Client: What surface does this nanobody cover on its target, the gamma subunit of a bacterial 2-oxoacid:ferredoxin oxidoreductase?

The target: MYFDVIMAGFGGQGIQIISQIVVVASINKKLNVTYLPSYGVEKRGGRTNVTIVVSDEEIGSPVVNHPLSVIAMDTIALAKYGPQLTAGGLLIANTSLIPEDSLRLGEVTALGLRCNDEALALGSTKLANMIALGSFVQKLDFLDTGDVEAVLPEVIPDRLKDTIPANIEAIRRGAELARNAVPAV

The starting binder: QVQLVESGGGMVQPGGSLRLSCAASGFKLGKYDMSWVRRAPGKGPEWVSYILKVKNLLIYADSVKGRFTISRDNAKNTLYLQMNSLKPEDTALYYCARSDEDDPDIPDYWGQGTQVTVSS

Here is the predicted structure of the unmutated complex.
């Protein structure tokens, strides 16, 4: 098997946390994983993206030019990485920040989720990344929500471990939204 | 007070080796994701290597894979970059950086850097 994803947005959206959850969950499944972060060295302007490759075979390069999937957490991330998607690829888009009519990208499966709005309904907009993670994982064959939930104690900082139940709830809400969603294209 | 101090840079001929050190104070190095970043003359920053606290996963840029090795010694609270088979293209100011604990999307501290110059 081979799978890849580019997760992109801006600093503070928790992209590295959810990317590391996917990495650790994949390692726990005995899969080969690469992790290529790309963010500015300066705090100002804080663009963040991470490329993950997962395979049951050796991975030659962590660089992906035409990803099988993209999680776009804002309009800039969608504009940059949406057009790079492979035909038939998966787009998870945060429509709290991205206009829904922007999801028309041709031959892709696009799921728009109001991640910030859903997270706020659960008690904090800081849960938006977990909404996106849950919806993404729902569409995978090699991980399920149980796999990523089990990883949270390892990835979430000790200082924030009391937030783990809320993060699990957000993951499950995101998965529910993905099961019930009608693709925008 | 959080502080990162890089050392071990210098001038070396092509094919040579250097070991960079990053002495950390004010925090426990093993509880954070850490990285090496370089800035070559006339270029923007380039990520070189990353060590995740989780699973102690080691990650390298393609340009250095097989030649550079990131490691850490938690007892000495020090991060290392062993650089072998150095090329002129490796000439840069090298920084170590710490990812923020609460928002790991953003590096929160780095040092002043140590200069590596690879020339004949």
């Amino acid at each position: 098997m081979y799978f890849d994803v580019i997760m992109a947005g801006f600093g503070g959206q928790g992209i590295q946390i959810i990317s590391q959850i996917v990495v650790v969950a994949s390692i726990n499944k005995k899969l080969n994983v690469t992790y290529l972060p790309s963010y500015g060295v300066e705090k100002r302007g804080g663009r963040t993206n991470v490329t993950i490759v997962v395979s049951d075979e050796e991975i030659g390069s962590p660089v992906v030019n035409h990803p099988l999937s993209v999680i776009a957490m804002d309009t800039i991330a969608l504009a940059k990485y949406g057009p790079q998607l492979t035909a038939g690829g998966l787009l998870i888009a945060n429509t709290s920040l991205i206009p829904e009519d922007s999801l028309r990208l041709g031959e892709v499966t696009a799921l728009g989720l109001r991640c910030n709005d859903e997270a706020l309904a659960l008690g904090s907009t800081k849960l938006a990344n977990m909404i996106a993670l849950g919806s993404f994982v729902q569409k995978l064959d090699f991980l399920d929500t149980g796999d990523v939930e089990a990883v949270l104690p390892e990835v979430i900082p000790d200082r924030l471990k009391d937030t783990i139940p809320a993060n699990i709830e957000a993951i499950r809400r995101g998965a529910e939204l993905a099961r019930n969603a009608v693709p925008a294209v | 007070q959080v502080q990162l101090v890089e050392s071990g840079g210098g001038m070396v001929q092509p094919g040579g080796s250097l070991r960079l050190s990053c002495a950390a104070s004010g925090f426990k190095l093993g509880k954070y994701d850490m990285s090496w970043v370089r800035r070559a003359p006339g270029k923007g920053p380039e990520w070189v290597s990353y060590i995740l606290k989780v699973k102690n996963l080691l990650i390298y840029a393609d340009s250095v894979k097989g030649r550079f090795t990131i490691s850490r010694d938690n007892a000495k609270n020090t991060l290392y970059l062993q650089m072998n088979s150095l090329k002129p293209e490796d000439t840069a100011l090298y920084y170590c950086a710490r990812s923020d604990e609460d928002d790991p999307d953003i590096p929160d501290y780095w040092g002043q850097g140590t200069q590596v110059t690879v020339s004949s």

Consultant: It covers a glycine-rich loop, the helix that follows, a neighbouring strand, and a helix end and loop near the C-terminus. All structures and outcomes here come from computation, with nothing measured experimentally. Numbering runs sequentially along each chain, without an antibody scheme. Mutated residues are the binder's, and the partners they touch are the target's.

Client: In CDR3, Glu101 rests against Pro157. Does glutamate 101 to methionine make binding tighter or looser?

Consultant: Looser, by prediction. No reliable pose emerges, so the cause is uncertain, though a negative charge may be useful near the target's Arg159.

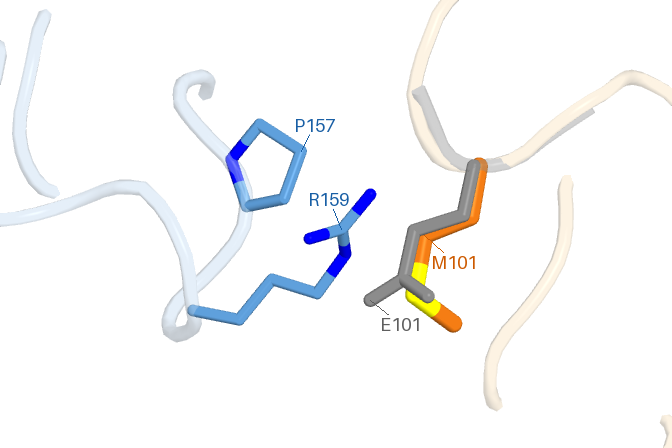
Glutamate 101 to methionine, with the old side chain gray, the new one orange, and target Pro157 and Arg159 blue. Throughout, dashed lines are the polar contacts of just the one model drawn; the text follows the consensus of the predictions, so the two can differ.

Client: Asp105 in CDR3 hydrogen-bonds to the backbone of Ile15 and Gln16 and touches Thr48. Is aspartate 105 to tyrosine worse than the incumbent, our best design so far?

Consultant: Yes, it is predicted to be worse. The variant cannot be placed with confidence. A small carboxylate suits the backbone amides at the start of a helix, where a bulky ring probably cannot substitute.

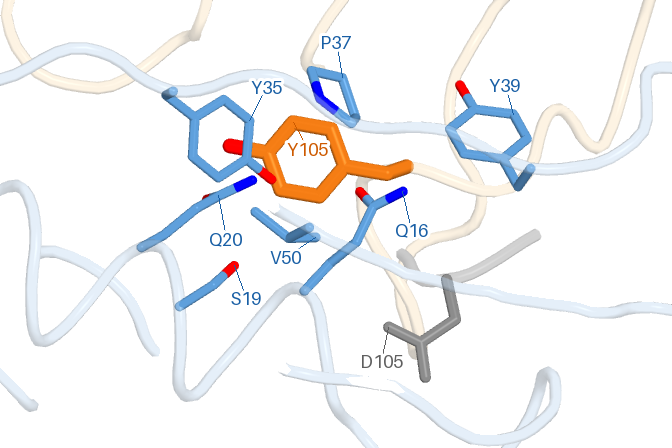
Aspartate 105 to tyrosine, laid onto the earlier design's pose, with target residues including Gln16, Gln20 and Tyr39.

Client: Lys53 in CDR2 only grazes Val155. What does lysine 53 to tyrosine do to complex formation?

Consultant: Complex formation is predicted to be disfavoured. There is no dependable pose, and so faint an original contact does not explain the loss.

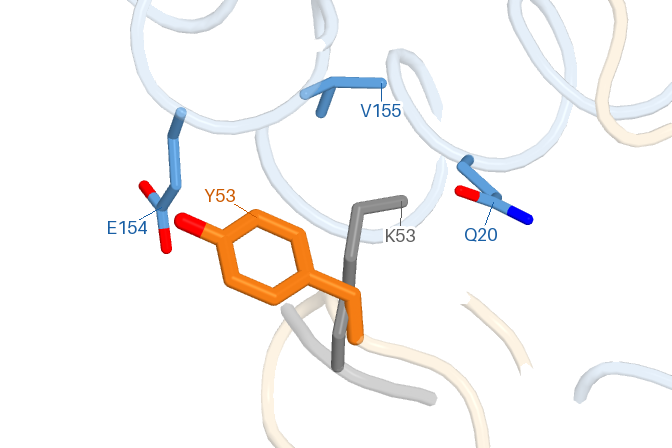
Lysine 53 to tyrosine, with target Gln20, Glu154 and Val155.

Client: Ile59 in CDR2 lies against Tyr35. Does isoleucine 59 to valine affect binding?

Consultant: It doesn't appear to in the predictions. Valine still reaches Tyr35, suggesting the extra carbon is dispensable. The incumbent keeps isoleucine.

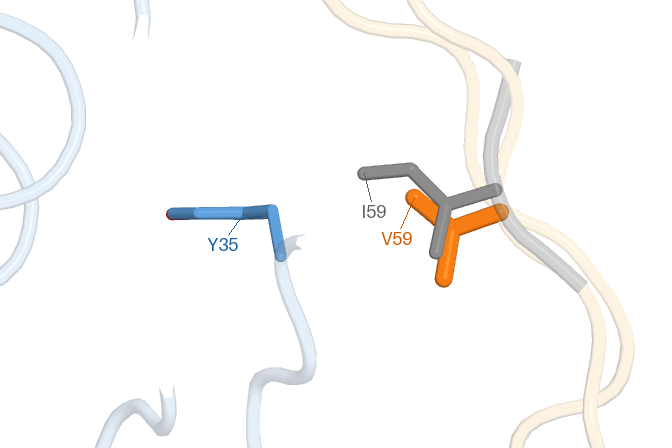
Isoleucine 59 to valine, with target Tyr35.

Client: Leu57 in CDR2 brushes Val23 and Ile27. Would leucine 57 to isoleucine help or hurt?

Consultant: Hurt, as modelled. The binding geometry is uncertain, but branching closer to the backbone may fit this hydrophobic helix face poorly.

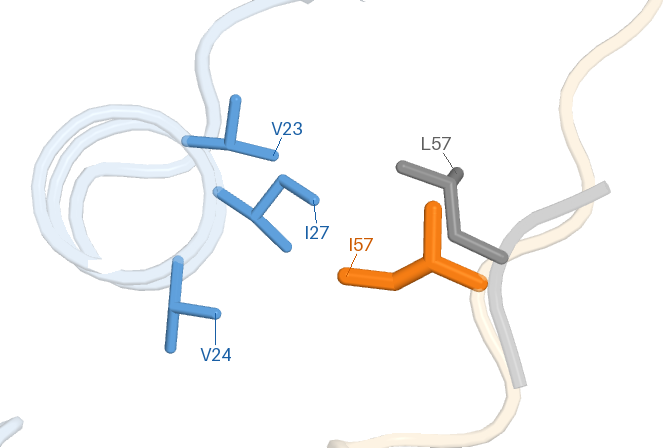
Leucine 57 to isoleucine, with target Val23, Val24 and Ile27.

Client: Asp103 in CDR3 sits against Gly12 and hydrogen-bonds to its backbone. Does aspartate 103 to serine impair binding?

Consultant: No, predicted binding is left intact. Serine hardly reaches Gly12, and binder Asp105 loses its bonds to the Ile15 and Gln16 backbone, while binder Tyr50 gains contact with Pro37, perhaps compensating. Aspartate stays.

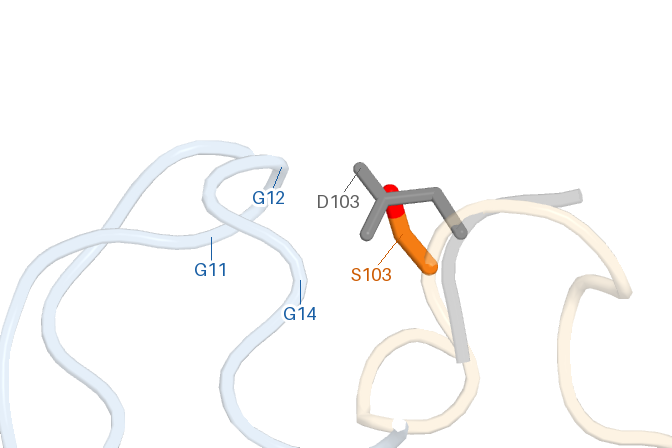
Aspartate 103 to serine, with target Gly11, Gly12 and Gly14.

Client: Pro107 in CDR3 leans on Tyr39. Does the proline 107 to isoleucine variant bind more tightly or more loosely?

Consultant: More tightly, by prediction, and it becomes the incumbent. Isoleucine just skims Lys43; binder Tyr50 gains contact with Pro37, and binder Glu101 leaves Pro157. These contacts offer no clear explanation, though removing proline may let the loop settle differently.

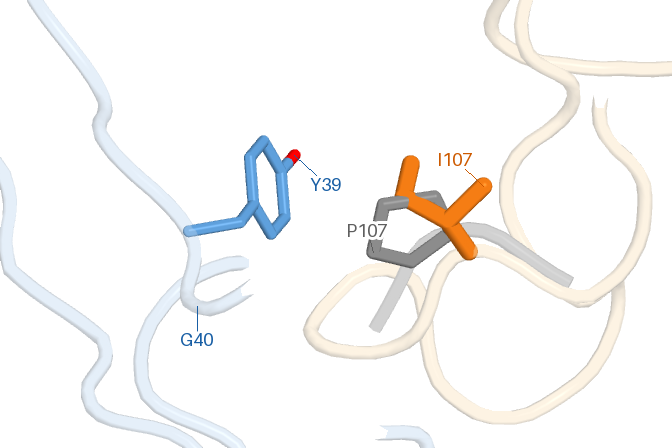
Proline 107 to isoleucine, with target Tyr39 and Gly40.

Client: Asp33 in CDR1 hydrogen-bonds to Gln20. Is aspartate 33 to tyrosine worse than the incumbent?

Consultant: Yes, it is computed to be far worse. No convincing complex results. The ring probably breaks that short polar link and crowds the helix.

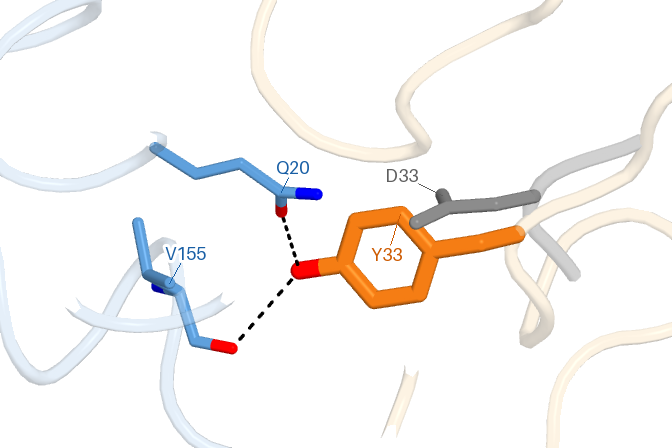
Aspartate 33 to tyrosine, with target Gln20 and Val155.

Client: Asp103 still bonds to the Gly12 backbone. What is the forecast for aspartate 103 to asparagine?

Consultant: It is predicted to leave complex formation about unchanged. Asparagine makes only glancing contact with Gly12, so that bond seems to contribute little. The incumbent stands.

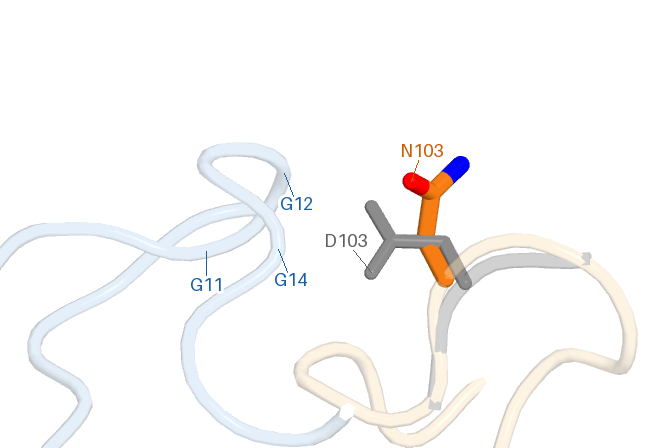
Aspartate 103 to asparagine, with target Gly11, Gly12 and Gly14.

Client: Leu57 now nestles against Ile27. Does leucine 57 to valine affect binding?

Consultant: It seems to: predicted binding weakens sharply, and the pose is unresolved. Valine branches early, like isoleucine, and is shorter still, so leucine's shape and reach may both matter.

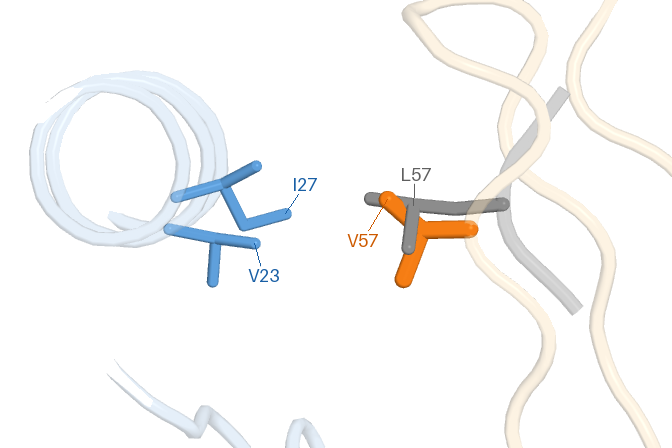
Leucine 57 to valine, with target Val23 and Ile27.

Client: Lys55 in CDR2 touches Val24, hydrogen-bonds to Asn28 and forms a salt bridge with Glu154. Would lysine 55 to tyrosine help or hurt?

Consultant: It is expected to hurt. The new contacts cannot be trusted, but a neutral ring cannot keep the salt bridge, a likely cost.

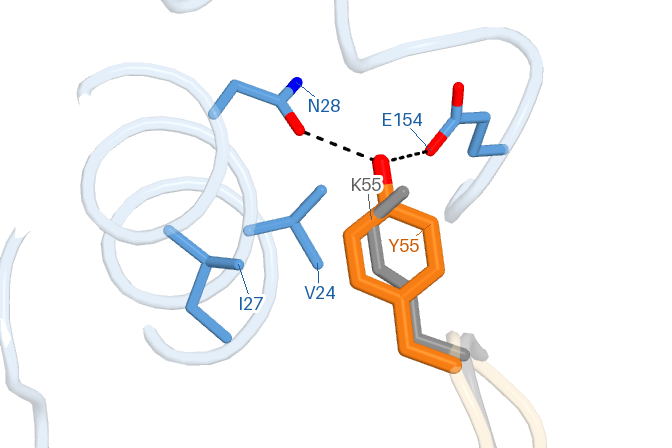
Lysine 55 to tyrosine, with target Val24, Ile27, Asn28 and Glu154.

Client: Starting from those same lysine contacts, does lysine 55 to arginine impair binding?

Consultant: No, it improves predicted binding and is carried forward. Arginine keeps the Asn28 bond and the salt bridge, and rests against Glu154 instead of Val24. Its broad, positively charged head probably spans the two polar partners better.

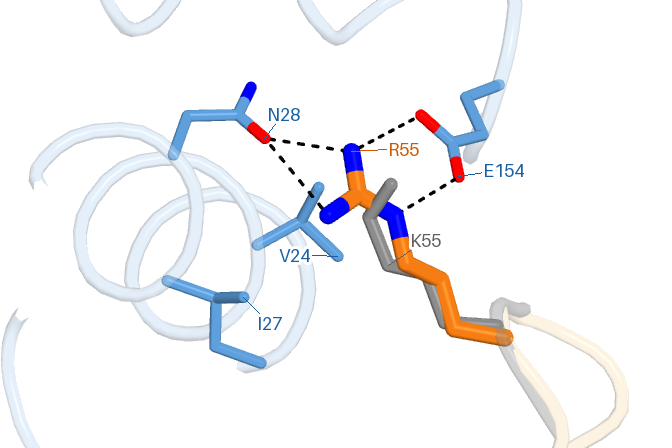
Lysine 55 to arginine, with target Val24, Ile27, Asn28 and Glu154.

Client: In this incumbent, Asp103 has a salt bridge with Arg44 besides its Gly12 bond. Does aspartate 103 to arginine tighten or loosen binding?

Consultant: It loosens modelled binding. Arginine touches Gly12 but brings positive charge close to Arg44. Binder Asp105 gains a bond to Thr48 and binder Trp110 meets Val41, while binder Asp102, Pro104 and Asp105 lose contacts with Arg159, Tyr39 and Gly11, respectively. Repulsion plausibly unsettles the loop.

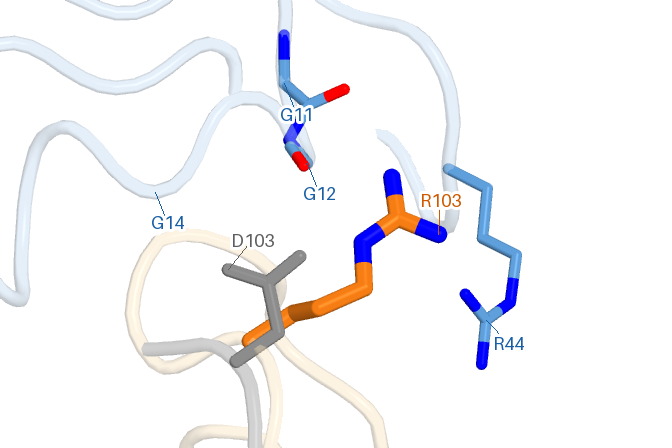
Aspartate 103 to arginine, with target Gly11, Gly12, Gly14 and Arg44.

Client: With Asp103 engaging both Gly12 and Arg44, is aspartate 103 to asparagine worse than this incumbent?

Consultant: No, they are predicted to be comparable, and aspartate stays. Asparagine lies against Gly12 without either bond. Binder Trp47 gains contact with Val41, and binder Asp102 loses packing against Arg159. A neutral residue seems acceptable here where a positive one is not.

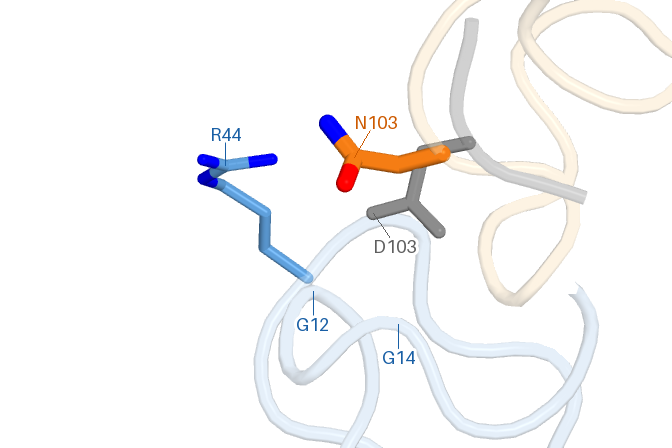
Aspartate 103 to asparagine, with target Gly12, Gly14 and Arg44.

Client: Tyr50 in CDR2 presses against Pro37 and Tyr39. What does tyrosine 50 to phenylalanine do to complex formation?

Consultant: Complex formation is predicted to be favoured, so the mutation is kept. The ring retains both partners; binder Asp105 gains a backbone hydrogen bond to Thr48, and binder Asp102 loses packing against Arg159. Dropping the hydroxyl may spare the cost of burying a polar group.

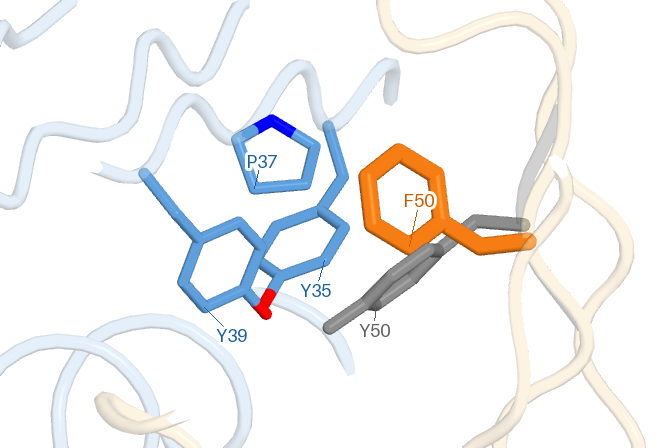
Tyrosine 50 to phenylalanine, with target Tyr35, Pro37 and Tyr39.

Client: Asp102 in CDR3 forms a salt bridge with Arg159. Does aspartate 102 to leucine affect binding?

Consultant: It seems to: computed binding improves, making this the incumbent. Leucine settles against Pro157, Arg159 and Leu160, although binder Asp105 loses its backbone bond to Thr48. Covering this largely nonpolar patch probably outweighs the salt bridge.

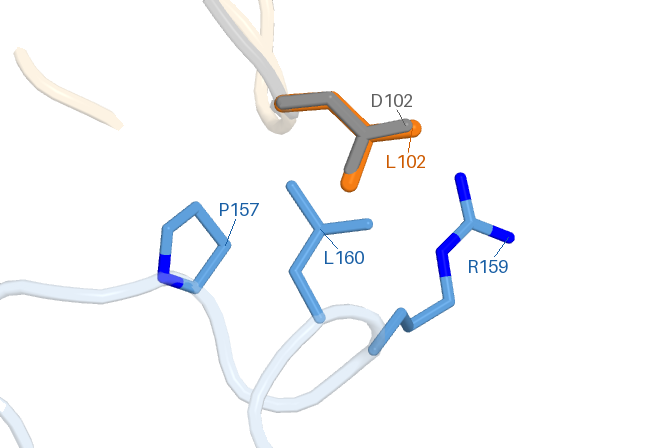
Aspartate 102 to leucine, with target Pro157, Arg159 and Leu160.

Client: Leu52 in CDR2 contacts Gln20 and Tyr35. Does leucine 52 to asparagine impair binding?

Consultant: Yes, predicted binding is severely impaired, so leucine stays. No credible pose remains. A polar amide is probably a poor replacement for hydrocarbon against the Tyr35 ring.

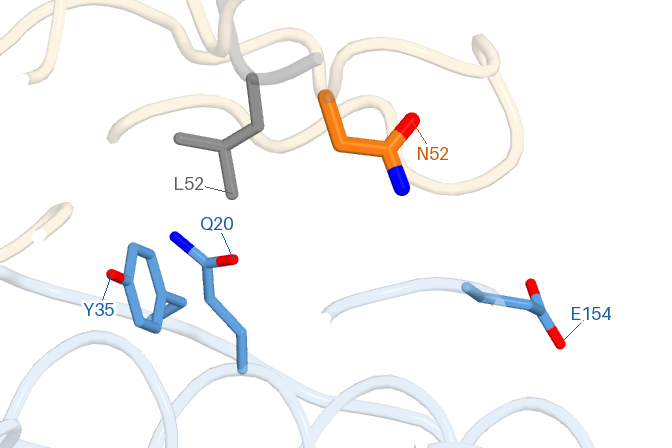
Leucine 52 to asparagine, with target Gln20, Tyr35 and Glu154.

Client: Which design comes out best?

Consultant: The one combining proline 107 to isoleucine, lysine 55 to arginine, tyrosine 50 to phenylalanine and aspartate 102 to leucine. It is predicted to bind far better than the start, with a confidently modelled interface.

Its sequence: QVQLVESGGGMVQPGGSLRLSCAASGFKLGKYDMSWVRRAPGKGPEWVSFILKVRNLLIYADSVKGRFTISRDNAKNTLYLQMNSLKPEDTALYYCARSDELDPDIIDYWGQGTQVTVSS

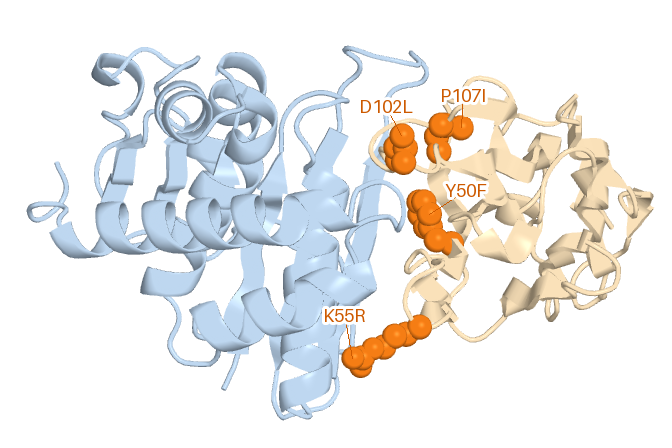
The whole final complex, with the target pale blue, the binder pale orange, and side chains that differ from the start as orange spheres.

Client: What does this target want from a binder?

Consultant: The predictions favour well-placed polar anchors surrounded by nonpolar packing. In the final model, binder Asp105 hydrogen-bonds along the target backbone from Gly12 to Gln16, binder Asp33 bonds to Gln20, and binder Arg55 links Asn28 and Glu154. Binder Glu101 pairs with Arg159.

For packing, they favour phenylalanine at binder position 50 against Pro37 and Tyr39, and leucines at 52 against Tyr35, at 57 against Ile27, and at 102 against Pro157 and Leu160. Isoleucine is preferred to proline at 107, where it ends up against Tyr39. Position 59 accepts isoleucine or valine, and 103 accepts aspartate, serine or asparagine.

They disfavour tyrosine at binder positions 33, 53, 55 and 105, methionine at 101, early-branching side chains at 57, a polar amide at 52, and positive charge at 103 beside the target's Arg44.